Target, a putative pre-16S rRNA nuclease from the PVC group of bacteria: MRVLGLDYGERRIGAALSDELEVAAHPLPTIGQGEDVIEEIARLVAEREVGRIVVGLPLQMDGTEGIQARKVRGFAKRLRRRLPHVDVTTMDERLTTAQAHRALSEMGAGMRTRRADVDRMAAQIILQRHLDRAAAQRGVDGAEPPATPA

Starting minibinder, 78 residues: MSEEEKELREKITRIENLHEEAVEELNSSKFDDKFVLEVLPEHLKKLKELVESGSVSISKLIKFANFIIDMFEEALKQ

Predicted structure:
């Protein structure tokens, strides 16, 4: 099964999807905010065989939760209610914007990076960090567990 | 050499050829194209490291190779 990474925003949700080995993250088109956003994500989950969702949690720099972090937790709660069999987690993203800008700078994008590109990169970075941490917890260098038996 | 080992080698060669094609054909001023040109070589590097470690079955490595191929091919399709 795959992992879906989400970067929650007031107007748009950045999205990224993993491969079946959960090694690599790739950006998807952004998801527009609207009354049916949970249903749109549920369709994506079914179509792409997603077993886990990771949502970026925008903590304040001192580690406390502000208004945006509380909105993300509410969003995650709605996802869990709609998708009770999908594991929905949050991940600290305080450094994600800096990582997105560093990655874009290394790609030669410079200071004229557009917000949509930052949103896509942020979602990809959130998901890739999750995948890398999961791989490290299983042991050395990307070893994957076998498929879950029945 | 098994048929799966041969197939994996062919997939890796395919990825390397797609990378060369992408460098020549994609527009590095576009975000999606630039992302492909910068990120997919890192995924190829991860694939090669997993092959050398021997810790992942060849059939799973072929699936990962196909994921990388699909991303290159989607970007080259305009």
């Amino acid at each position: 099964m795959r992992v879906l990474g989400l970067d929650y925003g007031e107007r748009r949700i950045g999205a990224a999807l993993s491969d079946e080995l959960e090694v690599a993250a790739h950006p998807l088109p952004t998801i527009g905010q609207g009354e049916d956003v949970i249903e749109e994500i549920a369709r994506l989950v079914a179509e792409r065989e997603v077993g886990r969702i990771v949502v970026g949690l925008p903590l304040q720099m001192d580690g406390t939760e502000g208004i945006q972090a509380r909105k993300v937790r509410g969003f995650a709660k709605r996802l869990r209610r709609r998708l009770p069999h999908v594991d929905v987690t949050t991940m600290d993203e305080r450094l994600t914007t800096a990582q997105a800008h560093r990655a874009l700078s290394e790609m030669g994008a410079g200071m004229r990076t557009r917000r949509a590109d930052v949103d896509r990169m942020a979602a990809q970075i959130i998901l890739q960090r999750h995948l890398d941490r999961a791989a490290a917890q299983r042991g050395v260098d990307g070893a994957e567990p076998p498929a879950t038996p029945a | 050499m098994s048929e799966e080992e041969k197939e994996l080698r062919e997939k890796i060669t395919r990825i390397e050829n797609l990378h060369e094609e992408a460098v020549e054909e994609l527009n590095s001023s576009k975000f999606d194209d630039k992302f492909v040109l910068e990120v997919l070589p890192e995924h190829l590097k991860k694939l090669k490291e997993l092959v050398e470690s021997g810790s992942v079955s060849i059939s799973k490595l072929i699936k990962f190779a196909n994921f990388i191929i699909d991303m290159f091919e989607e970007a080259l399709k305009q």

The site ran from the target's Asp19–Ala24 loop, across strand residues His26 and Pro27, to a helical patch bearing Met107, Asp117, Arg120 and Met121. The binder met it with its second and third helices and the loop before the second. All structures were computed, and each effect on binding was a judgment drawn from a predicted interface, never a measurement.

The first design combined K34R and V36S, and predicted binding improved over the start. Binder Lys34 had lain against target Met107 and Gly108, hydrogen bonding to the Met107 backbone, whereas Arg34 rested on target Met111. Ser36 grazed target His26, Pro27 and Arg120, where valine had made no lasting contact. The pose also shifted: binder Asp33 took over from Asp32 the salt bridge to target Arg120, binder His43 hydrogen bonded to target His26, and binder Phe31 left target Asp117 and Met121. The gain could not be assigned to either swap alone. This design became the parent, the best so far, on which further swaps were made.

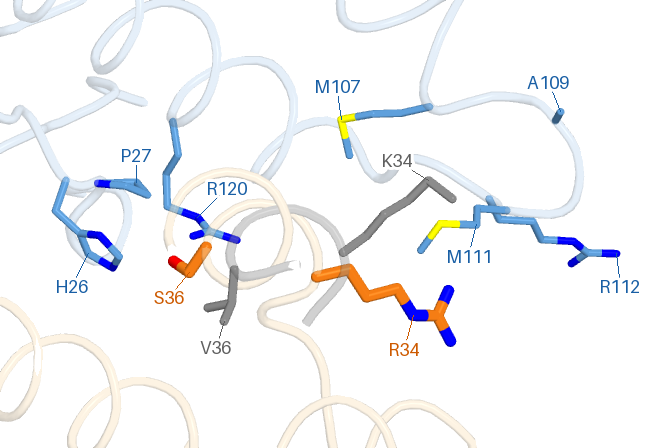
K34R and V36S near target His26, Pro27, Met107, Met111 and Arg120, with old side chains gray, new ones orange and target residues blue. Here and below, any dashes link polar atoms that lie close in one sampled model; the description keeps to bonds found in a majority of the models.

With L26M and K46D, modelled binding dropped, and the parent was kept. Binder Leu26 had no regular contact with the target, but Lys46 had touched target Val23 and formed a salt bridge with Asp132. An aspartate there would face a like charge, a plausible cause, although the new complex was too uncertain to confirm it.

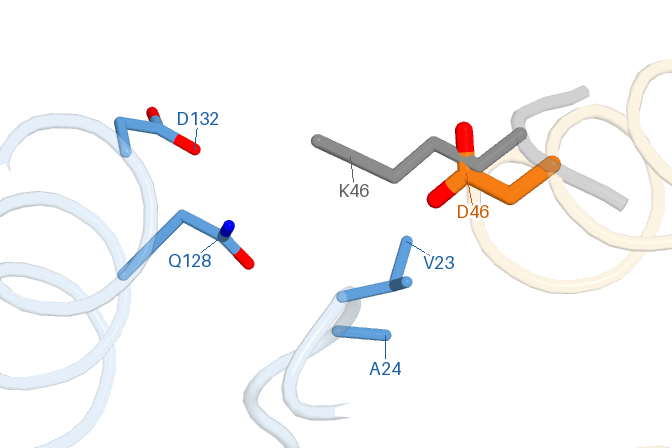
K46D with target Val23, Ala24, Gln128 and Asp132.

In the model, L40D with F64L appeared to leave the binder worse at binding, and both were discarded. Binder Leu40 had rested on target His26, and Phe64 had covered target Asp19, Leu21, Val23 and Ala24. No reliable pose emerged. Adding a charge at one hydrophobic contact or shrinking the other could each have been responsible.

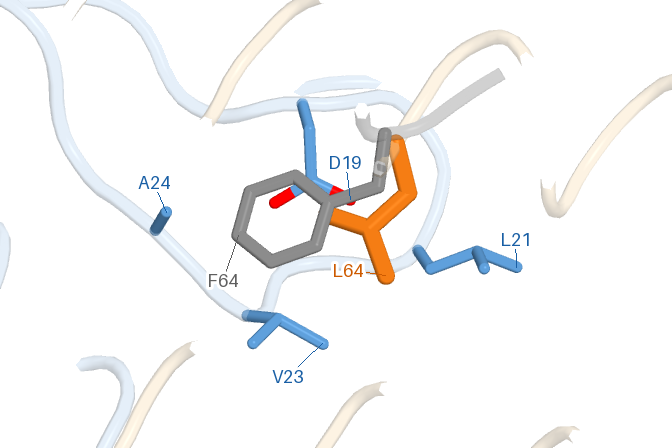
F64L with target Asp19, Leu21, Val23 and Ala24.

The swap F35L was predicted to increase affinity greatly, and it was carried forward. Binder Phe35 had sat among target Pro27, Met107, Arg120, Met121 and Gln124. Leucine gave up Gln124, kept the others and reached Leu104 and Asp117. Nearby, binder Asp32 gained a backbone hydrogen bond to target Arg114, Ser36 hydrogen bonded to target His26, and Val39 settled on target Pro27. The smaller, branched side chain probably fitted this largely hydrophobic pocket better than a rigid ring, letting the helix seat more closely.

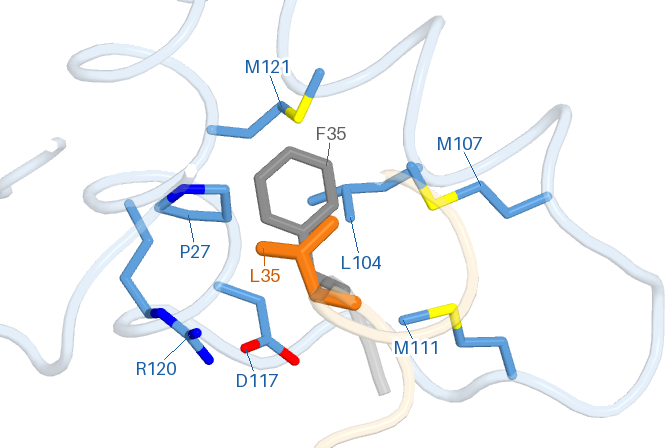
F35L among target Pro27, Leu104, Met107, Asp117, Arg120 and Met121.

After K6R, E38N and D70M, computed binding was better than the parent's, and all three were kept. Binder position 6 stayed off the interface, and Asn38 lay on target Met107 as glutamate had. Met70 brushed target Arg2 and Arg48, where aspartate had made no stable contact. These small changes did not clearly explain the gain or single out a swap.

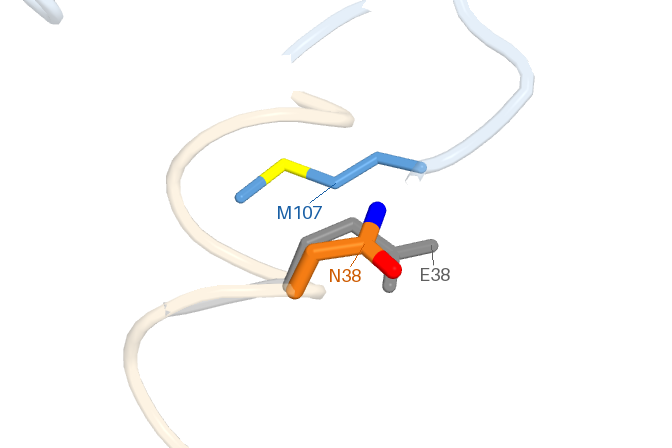
E38N beside target Met107.

Next came R34K with E52A; relative to the parent, predicted binding was unchanged, and neither was adopted. Binder Arg34 had no persistent contact in this parent, while Lys34 reached target Met111, and binder Leu35 regained a contact with target Leu104. Position 52 stayed clear of the target. The added contacts apparently counted for little.

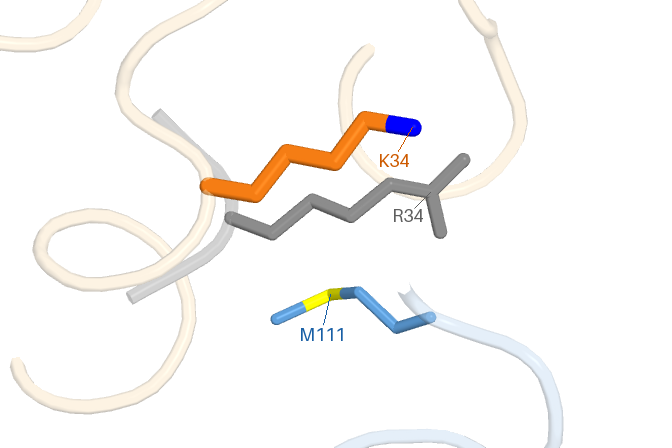
R34K beside target Met111.

Given D32E and F67T, modelled binding fell steeply, so the parent stood. Binder Asp32 had formed a salt bridge with target Arg114, and Phe67 had spread across target Leu17, Ser18, Asp19 and His26. The variant could not be placed with confidence. Glutamate preserves the charge while threonine removes a whole aromatic ring, making F67T the likelier cause, though this pair could not prove it.

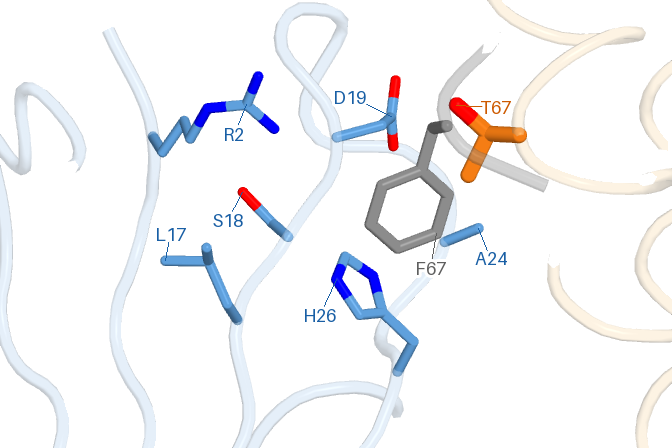
F67T with target Leu17, Ser18, Asp19 and His26.

P41T and V56I appeared to make a better binder in the model, and this design became the parent. Neither residue at binder position 41 engaged the target, and Ile56 only skimmed target Leu21, as valine had. Binder Leu35 picked up target Leu104, while Ser36 lost its hydrogen bond to target His26. Removing a proline from the second helix may have relieved strain, but the contacts gave no clear explanation and the swaps were not separated.

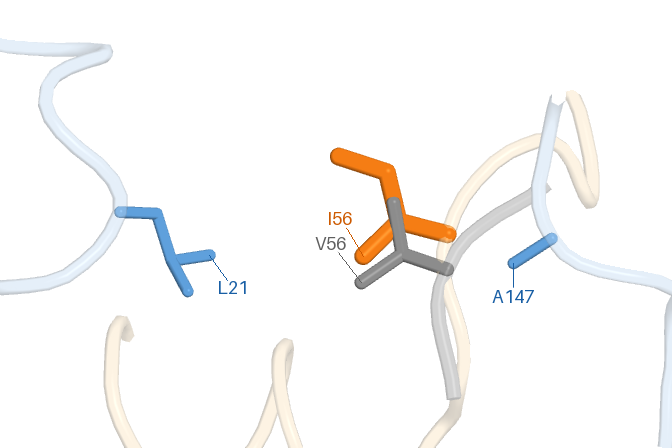
V56I near target Leu21 and Ala147.

With F67L alone, affinity was expected to decrease sharply, and the swap was dropped. The binder's ring over target Leu17, Ser18, Asp19 and His26 was gone, and no dependable pose remained. Since leucine is also hydrophobic, this patch seemed to need the breadth or flatness of phenylalanine as well. The exchange that had suited binder position 35 did not transfer here.

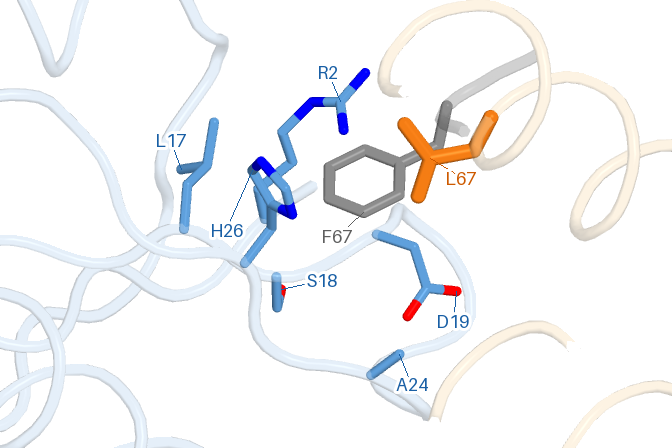
F67L with target Leu17, Ser18, Asp19 and His26.

Predicted binding after D32K was on par with the parent's, and aspartate was retained. Binder Asp32 had held target Arg114 through a salt bridge and a backbone hydrogen bond, whereas lysine only grazed it. Tolerance of a charge reversal suggested that this loop pairing contributed little, and pointed further to F67T as the cause of the earlier D32E and F67T loss.

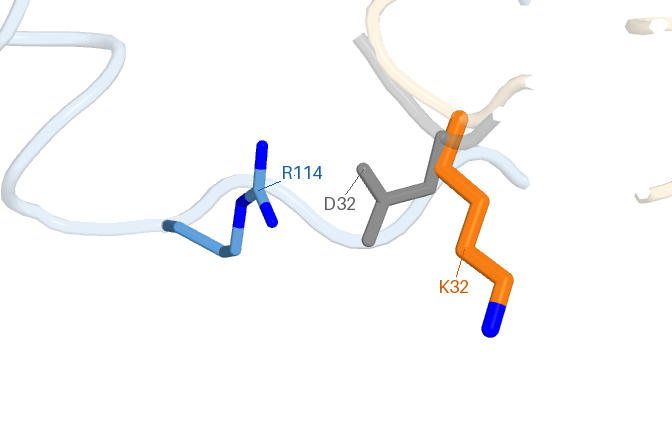
D32K beside target Arg114.

For E10R, computed binding held steady, and the parent was unchanged. Position 10, in the binder's first helix, made no sustained contact with the target with either charge.

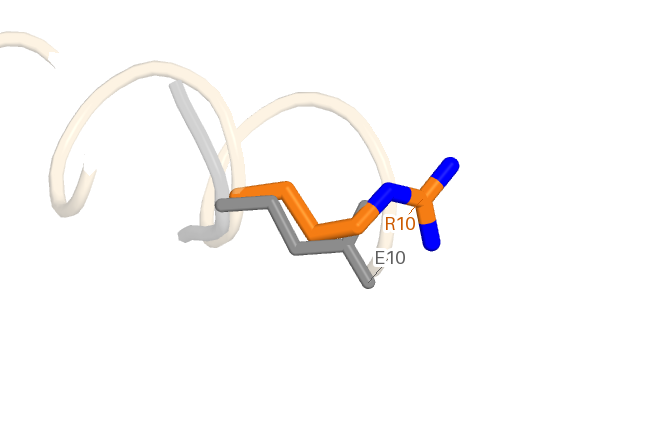
E10R, with no target residue close enough to draw.

Under R34K and V39A, modelled binding stayed level, and neither was kept. Binder Arg34 had rested on target Met111, while lysine just brushed Met107 and Gly108. Ala39 kept target Pro27 but lost valine's contact with His26. Binder Leu35 also lost target Leu104, and His43 lost its hydrogen bond to the backbone of target Ala25. These contacts appeared dispensable in this combination.

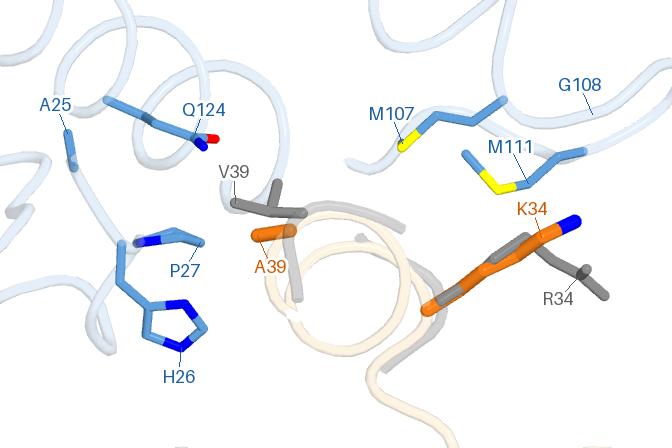
V39A and R34K with target Ala25, His26, Pro27, Met107, Gly108 and Met111.

R34K by itself left the binder no better or worse at binding in the model, so arginine stayed. Lysine again traded target Met111 for light contact with Met107 and Gly108, and binder Phe64 slipped off target Val23. Either long, basic side chain seemed to serve, hinting that the first design owed more to V36S or the shifted pose.

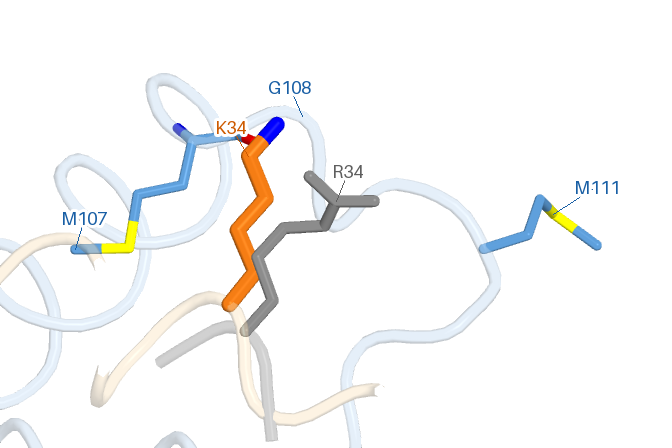
R34K with target Met107, Gly108 and Met111.

With S55L and S57L, affinity was predicted to stay put, and the parent was retained. Neither binder loop position engaged the target before or after, so the extra hydrophobic surface apparently found no partner.

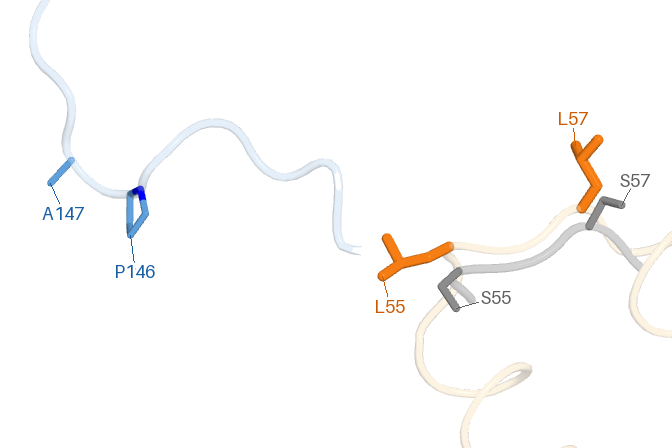
S55L and S57L near target Pro146 and Ala147.

After F67N and M70W, computed binding was far worse than the parent's, and both were set aside. Binder Asn67 hydrogen bonded to target Arg2 and still touched Asp19, but lost Leu17, Ser18 and His26. Trp70 lay on target Leu17 and Arg48, where methionine had only brushed Arg2 and Arg48, and binder Leu35 lost target Asp117. A new hydrogen bond and a neighboring ring apparently could not replace Phe67, though tryptophan's own effect remained unknown.

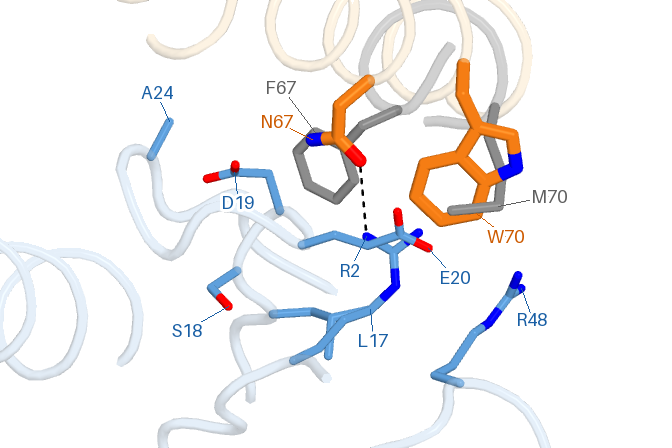
F67N and M70W with target Arg2, Leu17, Ser18, Asp19 and Arg48.

Another design paired K60Q with F67R; predicted binding deteriorated severely, and the parent stood. Binder Gln60 lay on target Leu21 just as lysine had. Arg67 kept target Asp19 and formed a salt bridge with Glu20, but it lost Leu17, Ser18 and His26 and came close to the positive charge of target Arg2. Binder His43 also let go of target His26. Repulsion may have contributed, but the missing ring was the feature shared by every variant at position 67.

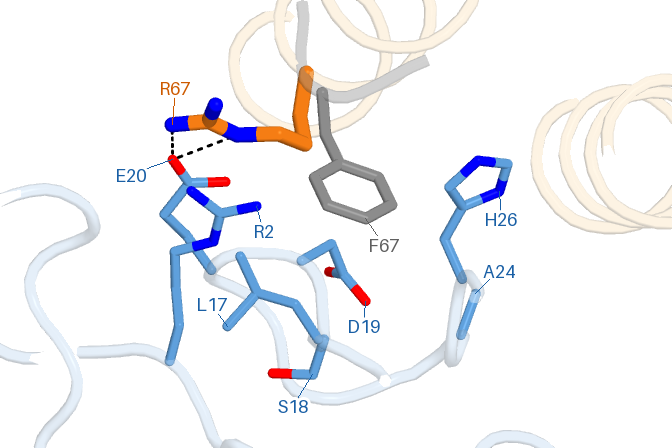
F67R with target Arg2, Leu17, Asp19, Glu20 and His26.

Given S2T, modelled binding stayed level, and the swap was not adopted. Neither serine nor threonine at the binder's N-terminal end made lasting contact with the target.

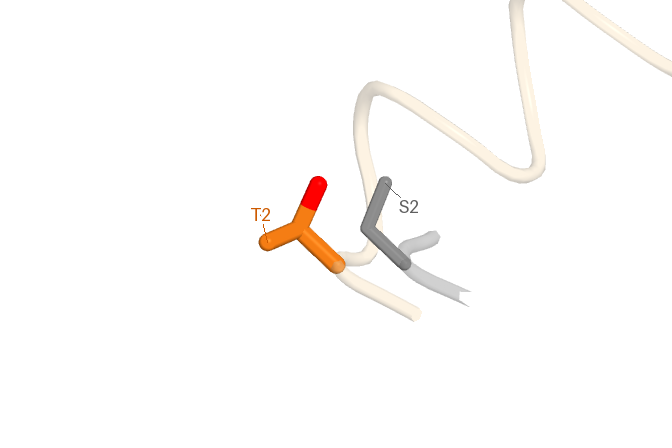
S2T, with no target residue near enough to draw.

The best design overall carried K6R, K34R, F35L, V36S, E38N, P41T, V56I and D70M. It had a confidently modelled interface and was predicted to bind far better than the start.

Final sequence: MSEEERELREKITRIENLHEEAVEELNSSKFDDRLSLNVLTEHLKKLKELVESGSISISKLIKFANFIIMMFEEALKQ

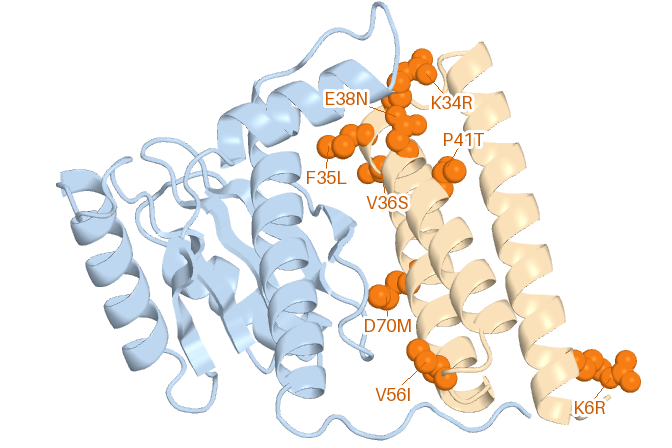
The final complex, with the target pale blue, the binder pale orange and side chains that differ from the start as orange spheres.

The predictions favored two hydrophobic anchors of different shape. Binder position 35 did much better with leucine than phenylalanine in the pocket lined by target Pro27, Leu104, Met107 and Met121. Position 67 needed its phenylalanine ring over target Leu17, Ser18, Asp19 and His26, since every design with leucine, threonine, asparagine or arginine there fared far worse.

Between and beside these anchors, the favored design surrounded target His26 with binder Val39, Leu40, Met71 and a hydrogen-bonding His43, and covered the target's Asp19–Ala24 loop with Lys60 and Phe64. Binder Asp33 and Glu74 paired with target Arg120 and Arg48, though neither was varied. Ser36, Asn38, Thr41, Ile56 and Met70 arrived in favorable combinations, with their individual value unresolved.

The models argued most clearly against losing the ring at binder position 67. They also cautioned against aspartate at 40 or 46 and a smaller residue at 64, on the weaker evidence of paired swaps. Reversing the charge at 10 or 32, exchanging basic residues at 34 and adding leucines at 55 and 57 brought no predicted benefit.